The binder covers a largely helical surface of a HEPN domain-containing protein from a Candidatus Woesearchaeota archaeon, where aromatic side chains lie among lysines and glutamates.

Target sequence: MTYAEKKLNWCLKKAEKEGRKHRGLHIIAQDTRKADDYIKKAEHNLEVMRYLISGGFNDWAISASFYAHYHCLSAILQKFGYESRNQECTFVAIEHLIEQGKISLQKADLYKIFASERKNELEEADIVDLRERFQYGTETLIEKERINALLKQTINFIEKTKGILQT

Starting sequence of the 81-residue minibinder: DLFRAFRNNSEFLNQAVAIFDDLDDELEDFFFDVMDDISDFFRNQGDDAEDLFARLFAKAQTPAQRALLRRLRAEFRRARQ

Predicted structure:
Amino acid sequence: MTYAEKKLNWCLKKAEKEGRKHRGLHIIAQDTRKADDYIKKAEHNLEVMRYLISGGFNDWAISASFYAHYHCLSAILQKFGYESRNQECTFVAIEHLIEQGKISLQKADLYKIFASERKNELEEADIVDLRERFQYGTETLIEKERINALLKQTINFIEKTKGILQT
Amino acid sequence: DLFRAFRNNSEFLNQAVAIFDDLDDELEDFFFDVMDDISDFFRNQGDDAEDLFARLFAKAQTPAQRALLRRLRAEFRRARQ
Repeated sequence: MTYAEKKLNWCLKKAEKEGRKHRGLHIIAQDTRKADDYIKKAEHNLEVMRYLISGGFNDWAISASFYAHYHCLSAILQKFGYESRNQECTFVAIEHLIEQGKISLQKADLYKIFASERKNELEEADIVDLRERFQYGTETLIEKERINALLKQTINFIEKTKGILQT
Repeated sequence: DLFRAFRNNSEFLNQAVAIFDDLDDELEDFFFDVMDDISDFFRNQGDDAEDLFARLFAKAQTPAQRALLRRLRAEFRRARQ
């Protein structure tokens, strides 16, 4: 068994022992309506991302991108009969679906989502730095290109997820 | 770099499977808690492995948990080579 399979089984055991509190993975009936609700949440976070970019809050926009991606993963889980309130169990369930060939994602794509969110939290926790950038009204050309690339990536991931849900 | 971090984490996870297969059931929760911390270190491109393992050893409450950490540290070091 792979690491993902072993951790998946552990996530299922935690849910059995501890209920729906926070630390497990639940097997549920497949629910396309609930999956569509998660896509709506992802699209809401995309609109939040656009608003934050327009206001010059690129660091916060990175977090909005993460939540848009995360809701897409939750939508996929709903299609395949899984639900979790734990990010690690969500990621491992998606890795399991990738390993089974059930969805057209790569593990590296999943790794990028988590790494980007973590780096943003470490770098963008400083409200003073954000205010200084806004006060001077400047962003470097490199920052604008980076955030625009992330915006395109977020849009593409939502569209890719919709495709996964329709198969 | 993020690609190297992904490769190192993937290599570590592959080696940790053998450790898990030898593991007493009572150590499973500790194992996955520690594995999450180590994976976070790789994902965040961490550079202070001594600090990471000092914190992990501080979590250990039993000789079995410490022995598990020594095995995981050995595989961690191999994955970073």

The binder's first two helices lay across the target's N-terminal helix, which bears Tyr3 and Trp10, and the region around target Glu88 and Tyr111. All structures and outcomes here are model predictions, untested by experiment. Each round was compared with the parent sequence, the best design up to that point. Mutated positions always belong to the binder.

In round 1, on the matter of Phe32Val, predicted binding suffered greatly. Phe32, in the second helix, had rested against target Tyr3, Lys6, Lys7 and Trp10. With valine, the model could not place the binder reliably. A small, branched side chain probably cannot span those rings and lysine stems.

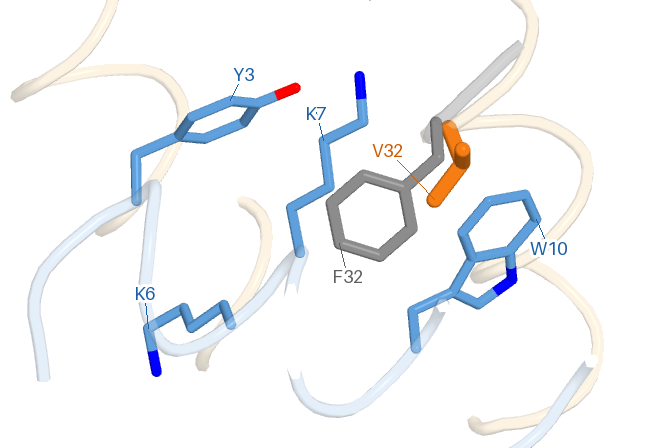
Phe32Val laid onto the parent's pose beside target Tyr3, Lys6, Lys7 and Trp10, with the old side chain gray, the new one orange and target residues blue. Dashes in these pictures mark polar contacts in a single prediction; the text follows the consensus of the predictions, so the two can differ.

With Phe32His applied in round 2, binding was presumably reduced. Histidine stayed against target Trp10 and hydrogen-bonded to Lys7, but left Tyr3 and Lys6, and the binder shifted. Its smaller, polar ring seems only a partial substitute for phenylalanine, even with new polar contacts forming elsewhere to target Glu88.

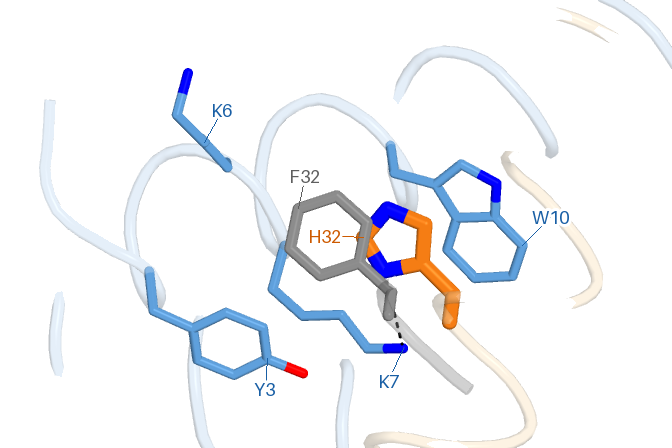
Phe32His with target Tyr3, Lys6, Lys7 and Trp10.

In round 3, Leu13Gln appeared to boost predicted binding. Both side chains, projecting from the first helix, touched target Tyr3, and binder Leu2 gained contact with target Lys112. A long polar residue may suit this spot better than leucine, though the contacts do not clearly explain the gain. Gln13 joined the parent sequence.

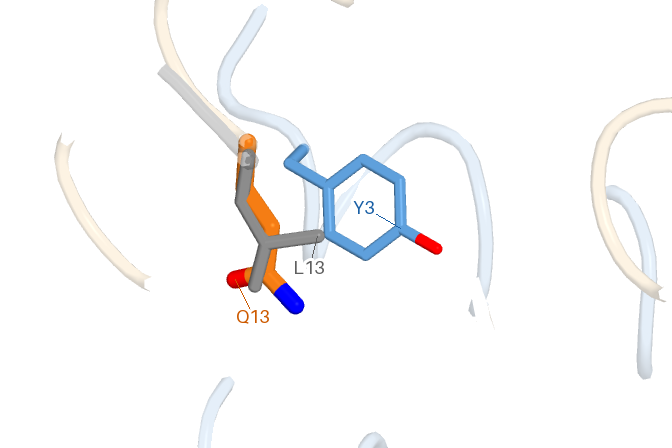
Leu13Gln with target Tyr3.

The Phe6Ala and Phe20Asp variant of round 4 showed essentially unchanged predicted binding. In the first helix, Ala6 kept target Tyr111 but no longer reached Lys107 or Ala108, while Asp20 added a salt bridge to its contact with target Lys6. Binder Asp25 also paired with target Lys17. New charge pairs may have offset lost packing, but the effects could not be separated. Neither mutation was kept.

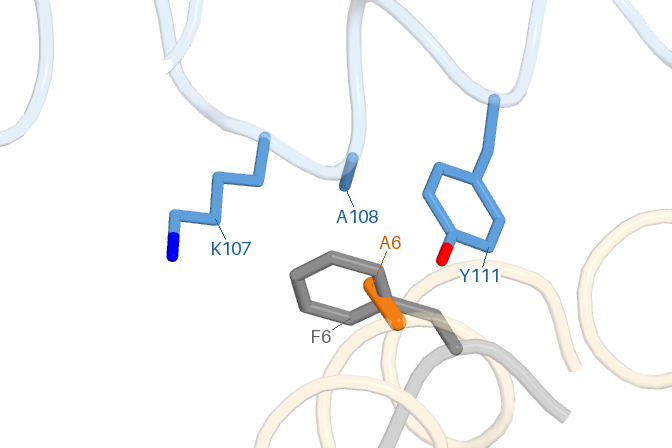
Phe6Ala with target Lys107, Ala108 and Tyr111.

As for Phe32Leu in round 5, modelled binding suffered heavily. The parent's ring lay against target Tyr3, Lys7 and Trp10, whereas leucine yielded no trustworthy arrangement of the complex. Hydrophobicity alone thus seems insufficient here, and a broad, flat ring probably matters.

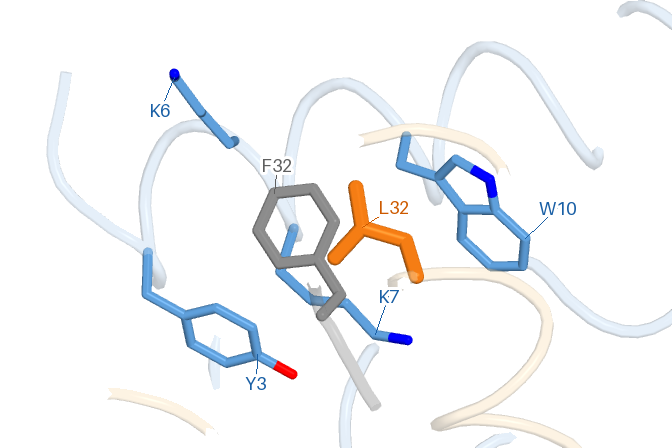
Phe32Leu with target Tyr3, Lys6, Lys7 and Trp10.

With Ala5Ile applied in round 6, binding was expected to weaken. Ala5, in the first helix, had only grazed target Tyr111, and isoleucine found no lasting partner. The binder moved, separating its Leu2 from target Lys112 and its Phe6 from target Ala108. The added bulk may have disturbed how this helix sat.

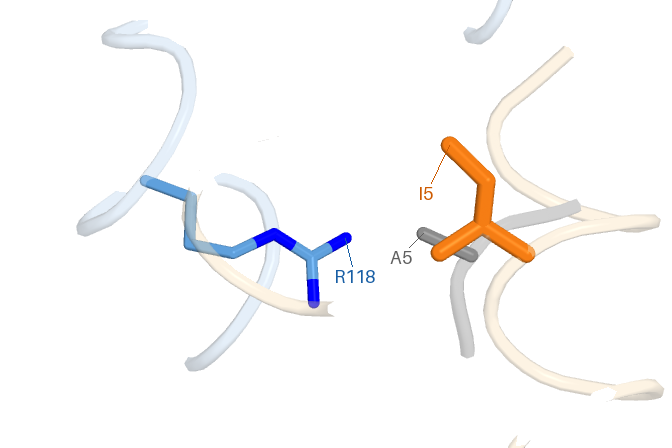
Ala5Ile near target Arg118, with the old binder laid onto the new pose.

In round 7, Phe6Tyr with Asp36Glu appeared to compromise predicted binding severely. Tyr6 retained target Lys107 and Tyr111 but lost Ala108. In the second helix, Glu36 behaved like the aspartate, pairing with target Lys7 while lying near the like-charged Glu88. Such modest changes leave the large drop unexplained, and neither mutation could be blamed alone.

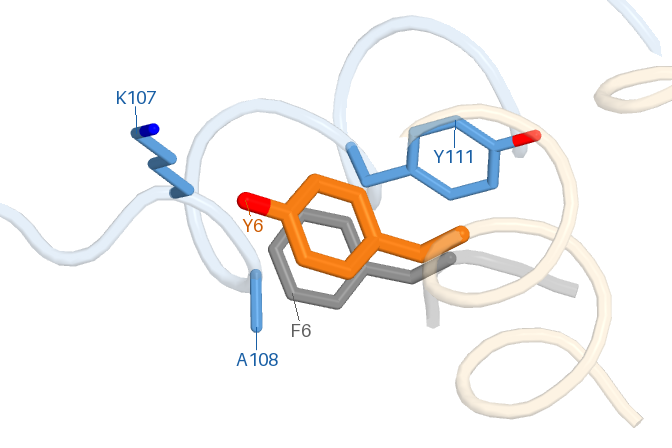
Phe6Tyr with target Lys107, Ala108 and Tyr111.

The Glu28Arg variant of round 8 showed much poorer predicted binding. Glu28, in the second helix, had formed a salt bridge with target Lys13. Arginine lay against Trp10 instead, and although binder Asp25 took over the bridge, binder Val17 lost target Tyr3. A positive charge is probably unwelcome beside this lysine-rich helix.

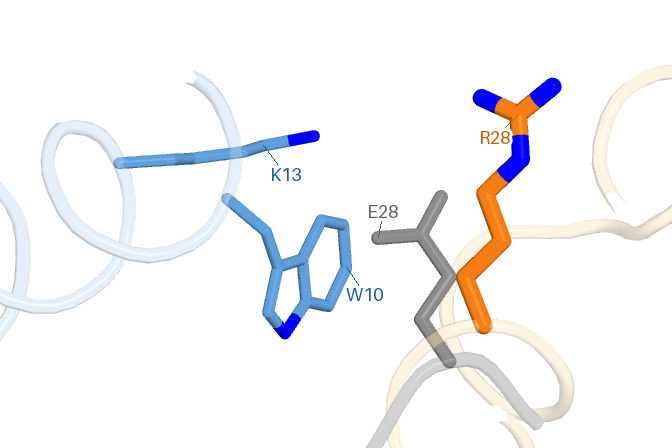
Glu28Arg with target Trp10 and Lys13.

On the matter of Ser39Asn in round 9, predicted binding improved. The serine, in the second helix, had scarcely met target Tyr111, whereas the longer asparagine hydrogen-bonded to target Tyr3. That bond plausibly outweighed the loss of contact between binder Phe31 and the same tyrosine. Asn39 was carried forward alongside Gln13.

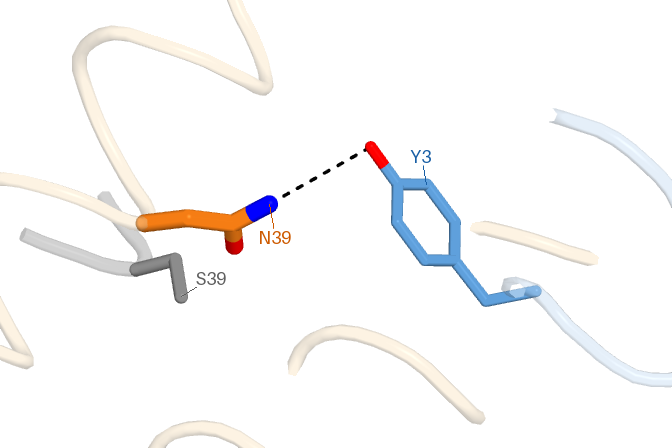
Ser39Asn with target Tyr3.

With Asp40Gly and Arg43Glu applied in round 10, binding was presumably reduced. Both lie in the second helix. Glycine gave up Asp40's salt bridge to target Arg118, while Glu43 kept Arg43's contacts with target Tyr111 and Phe114 but lost its bridge to Glu88. Either broken pair could have contributed, as could glycine's tendency to loosen helices.

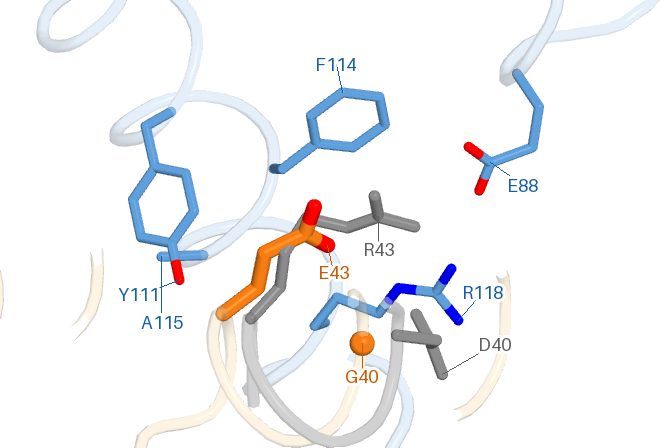
Arg43Glu and Asp40Gly with target Glu88, Tyr111, Phe114, Ala115 and Arg118.

In round 11, Phe6Tyr alone appeared to compromise modelled binding. The ring again stayed on target Lys107 and Tyr111 and lost Ala108, so the added hydroxyl may fit awkwardly there. The drop was milder than in round 7, hinting at a further cost from Asp36Glu, although the parent sequence had since changed.

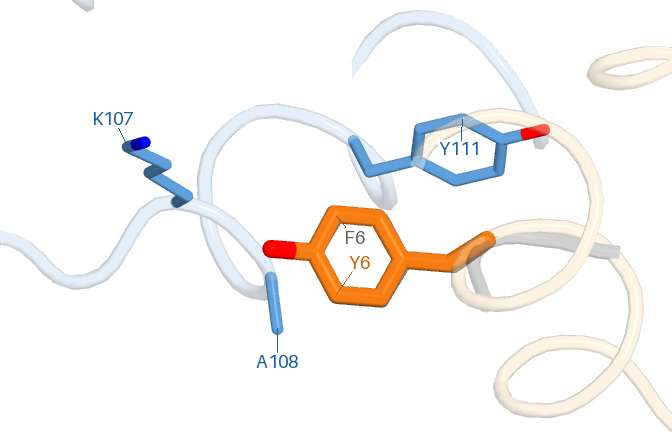
Phe6Tyr with target Lys107, Ala108 and Tyr111.

The Asn39Trp variant of round 12 showed poorer predicted binding. Tryptophan exchanged the hydrogen bond with target Tyr3 for packing against Phe114. Meanwhile, binder Asn9 lost target Tyr111 and binder Phe6 lost Ala108. The large ring apparently unsettled the neighboring helix, where a compact amide had fitted.

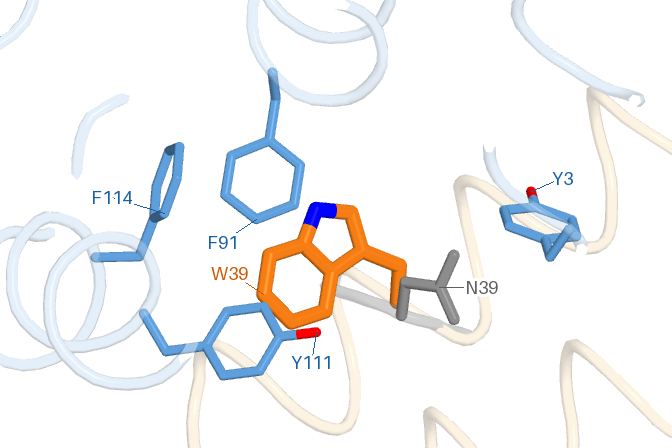
Asn39Trp with target Tyr3, Phe91, Tyr111 and Phe114.

As for Asp29Leu in round 13, predicted binding suffered sharply. From the second helix, Asp29 had leaned on target Trp10, hydrogen-bonded to it and formed a salt bridge with Lys14. Leucine can make neither polar interaction, which probably explains why the model settled on no dependable binding position.

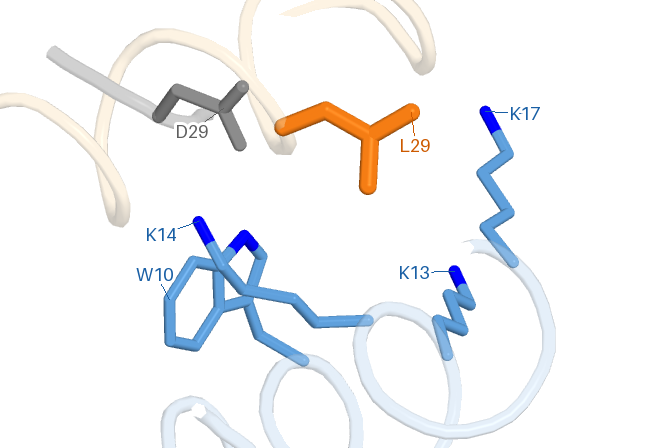
Asp29Leu with target Trp10, Lys13, Lys14 and Lys17.

With Gln13Arg and Asp40Arg applied in round 14, binding was presumably enhanced. Arg13 kept the contact with target Tyr3 and added a salt bridge to Glu95. Position 40 traded its pairing with target Arg118 for one with Glu88, and binder Arg43 gained contact with target Phe91. Both new arginines seem suited to this acidic patch, though their individual shares are unknown. Both entered the parent sequence, which retained Asn39.

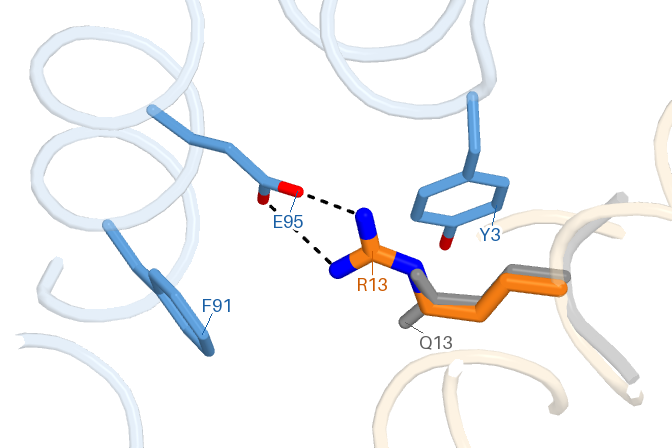
Gln13Arg with target Tyr3, Phe91 and Glu95.

In round 15, Ala5Glu with Phe32Val appeared to compromise predicted binding severely. Glu5 lost the backbone hydrogen bond that Ala5 made with target Tyr111. Val32 reached target Lys7 and Trp10 but not Tyr3 or Lys6, and binder Asp29 no longer packed against Trp10. Given round 1, valine was a likely contributor, while the cost of Glu5 remained uncertain.

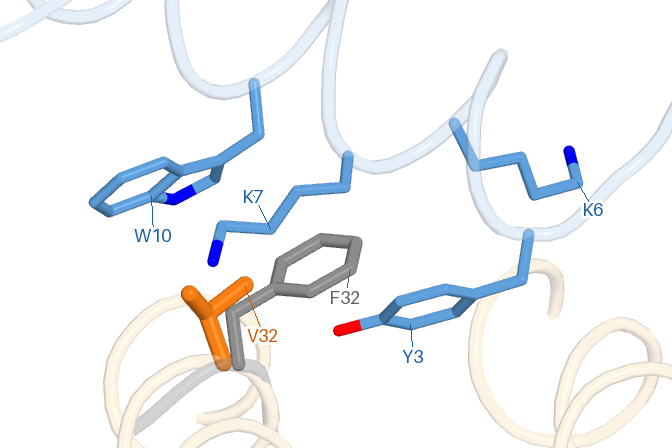
Phe32Val with target Tyr3, Lys6, Lys7 and Trp10.

The Phe6Tyr and Val17Ile variant of round 16 showed about the same predicted binding as the parent sequence. This time Tyr6 kept target Lys107, Ala108 and Tyr111. Ile17, in the first helix, extended valine's contact with target Tyr3 to Thr2 and Lys6, while binder Arg43 lost Phe91. Isoleucine may have compensated for tyrosine, or this parent may have tolerated tyrosine better. Neither mutation was adopted.

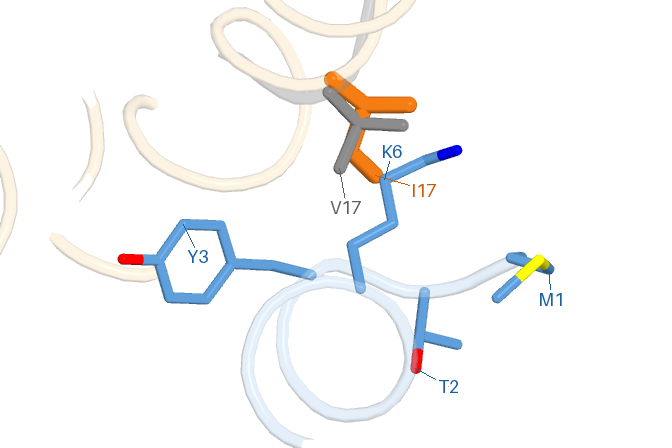
Val17Ile with target Met1, Thr2, Tyr3 and Lys6.

On the matter of Phe6Lys with Glu28Asp in round 17, modelled binding suffered greatly. The new lysine touched only target Tyr111, while Asp28 preserved the bridge to target Lys13. The binder shifted, and its Leu2 and Asn9 lost interactions with Tyr111. Since alanine at position 6 had been tolerated in round 4, repulsion from target Lys107 is a likelier suspect than ring loss alone, but the shorter acid at 28 may also have mattered.

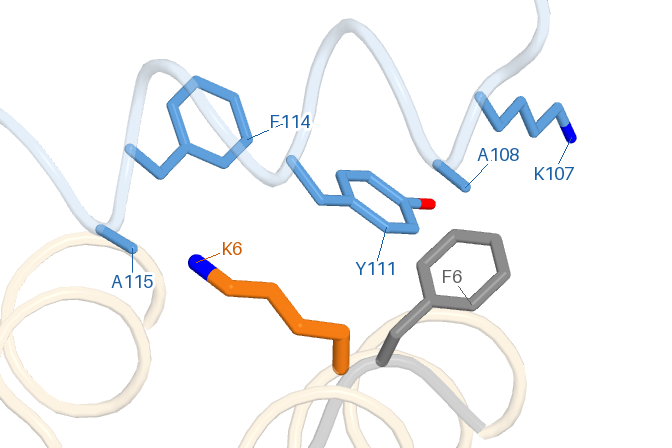
Phe6Lys with target Lys107, Ala108, Tyr111, Phe114 and Ala115.

With Arg13Pro applied in round 18, binding was expected to weaken drastically. Proline still touched target Tyr3 but lost the bridge to Glu95. The binder moved, pulling its Leu2 off target Tyr111 and Lys112 and its Phe6 off Lys107. Glutamine had served without that bridge, so proline's disruption of the helix was probably the larger problem.

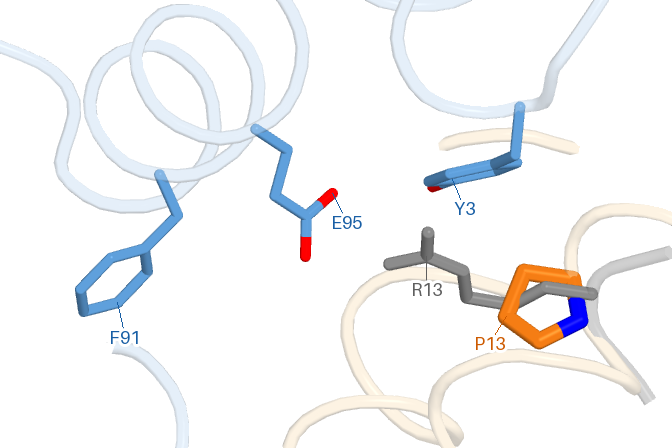
Arg13Pro with target Tyr3, Phe91 and Glu95.

The best design overall came from round 14 and differed from the start by Leu13Arg, Ser39Asn and Asp40Arg. Its predicted binding was far better than the starting design's, and its interface was modelled with confidence.

Final sequence: DLFRAFRNNSEFRNQAVAIFDDLDDELEDFFFDVMDDINRFFRNQGDDAEDLFARLFAKAQTPAQRALLRRLRAEFRRARQ

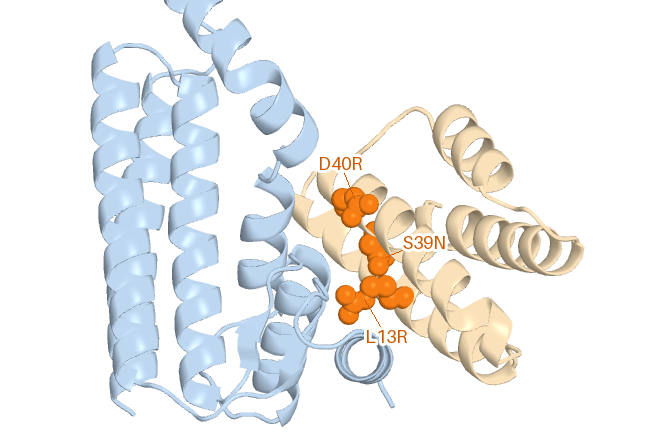
The whole final complex, with the target pale blue, the binder pale orange and side chains that differ from the start as orange spheres.

Against this target, the predictions favor phenylalanine at binder position 32, spread across target Tyr3, Lys6, Lys7 and Trp10. They favor acids facing the lysines of that helix, especially Glu28 for target Lys13 and Asp29 for target Trp10 and Lys14, with Asp21 and Asp36 supplying further pairs. Toward target Glu88 and Glu95, they favor arginines at 13, 40 and 43, although these were mostly assessed in combination. Position 39 is best served by a compact polar residue, asparagine, that can hydrogen-bond to target Tyr3. Around target Tyr111, the favored arrangement retains Leu2, a small Ala5, Phe6 and Asn9, though position 6 allowed some latitude in paired mutations.

The predictions argue against smaller or aliphatic residues at 32, positive charge at 28 and possibly 6, leucine in place of the acid at 29, bulk at 5 or 39, and proline at 13.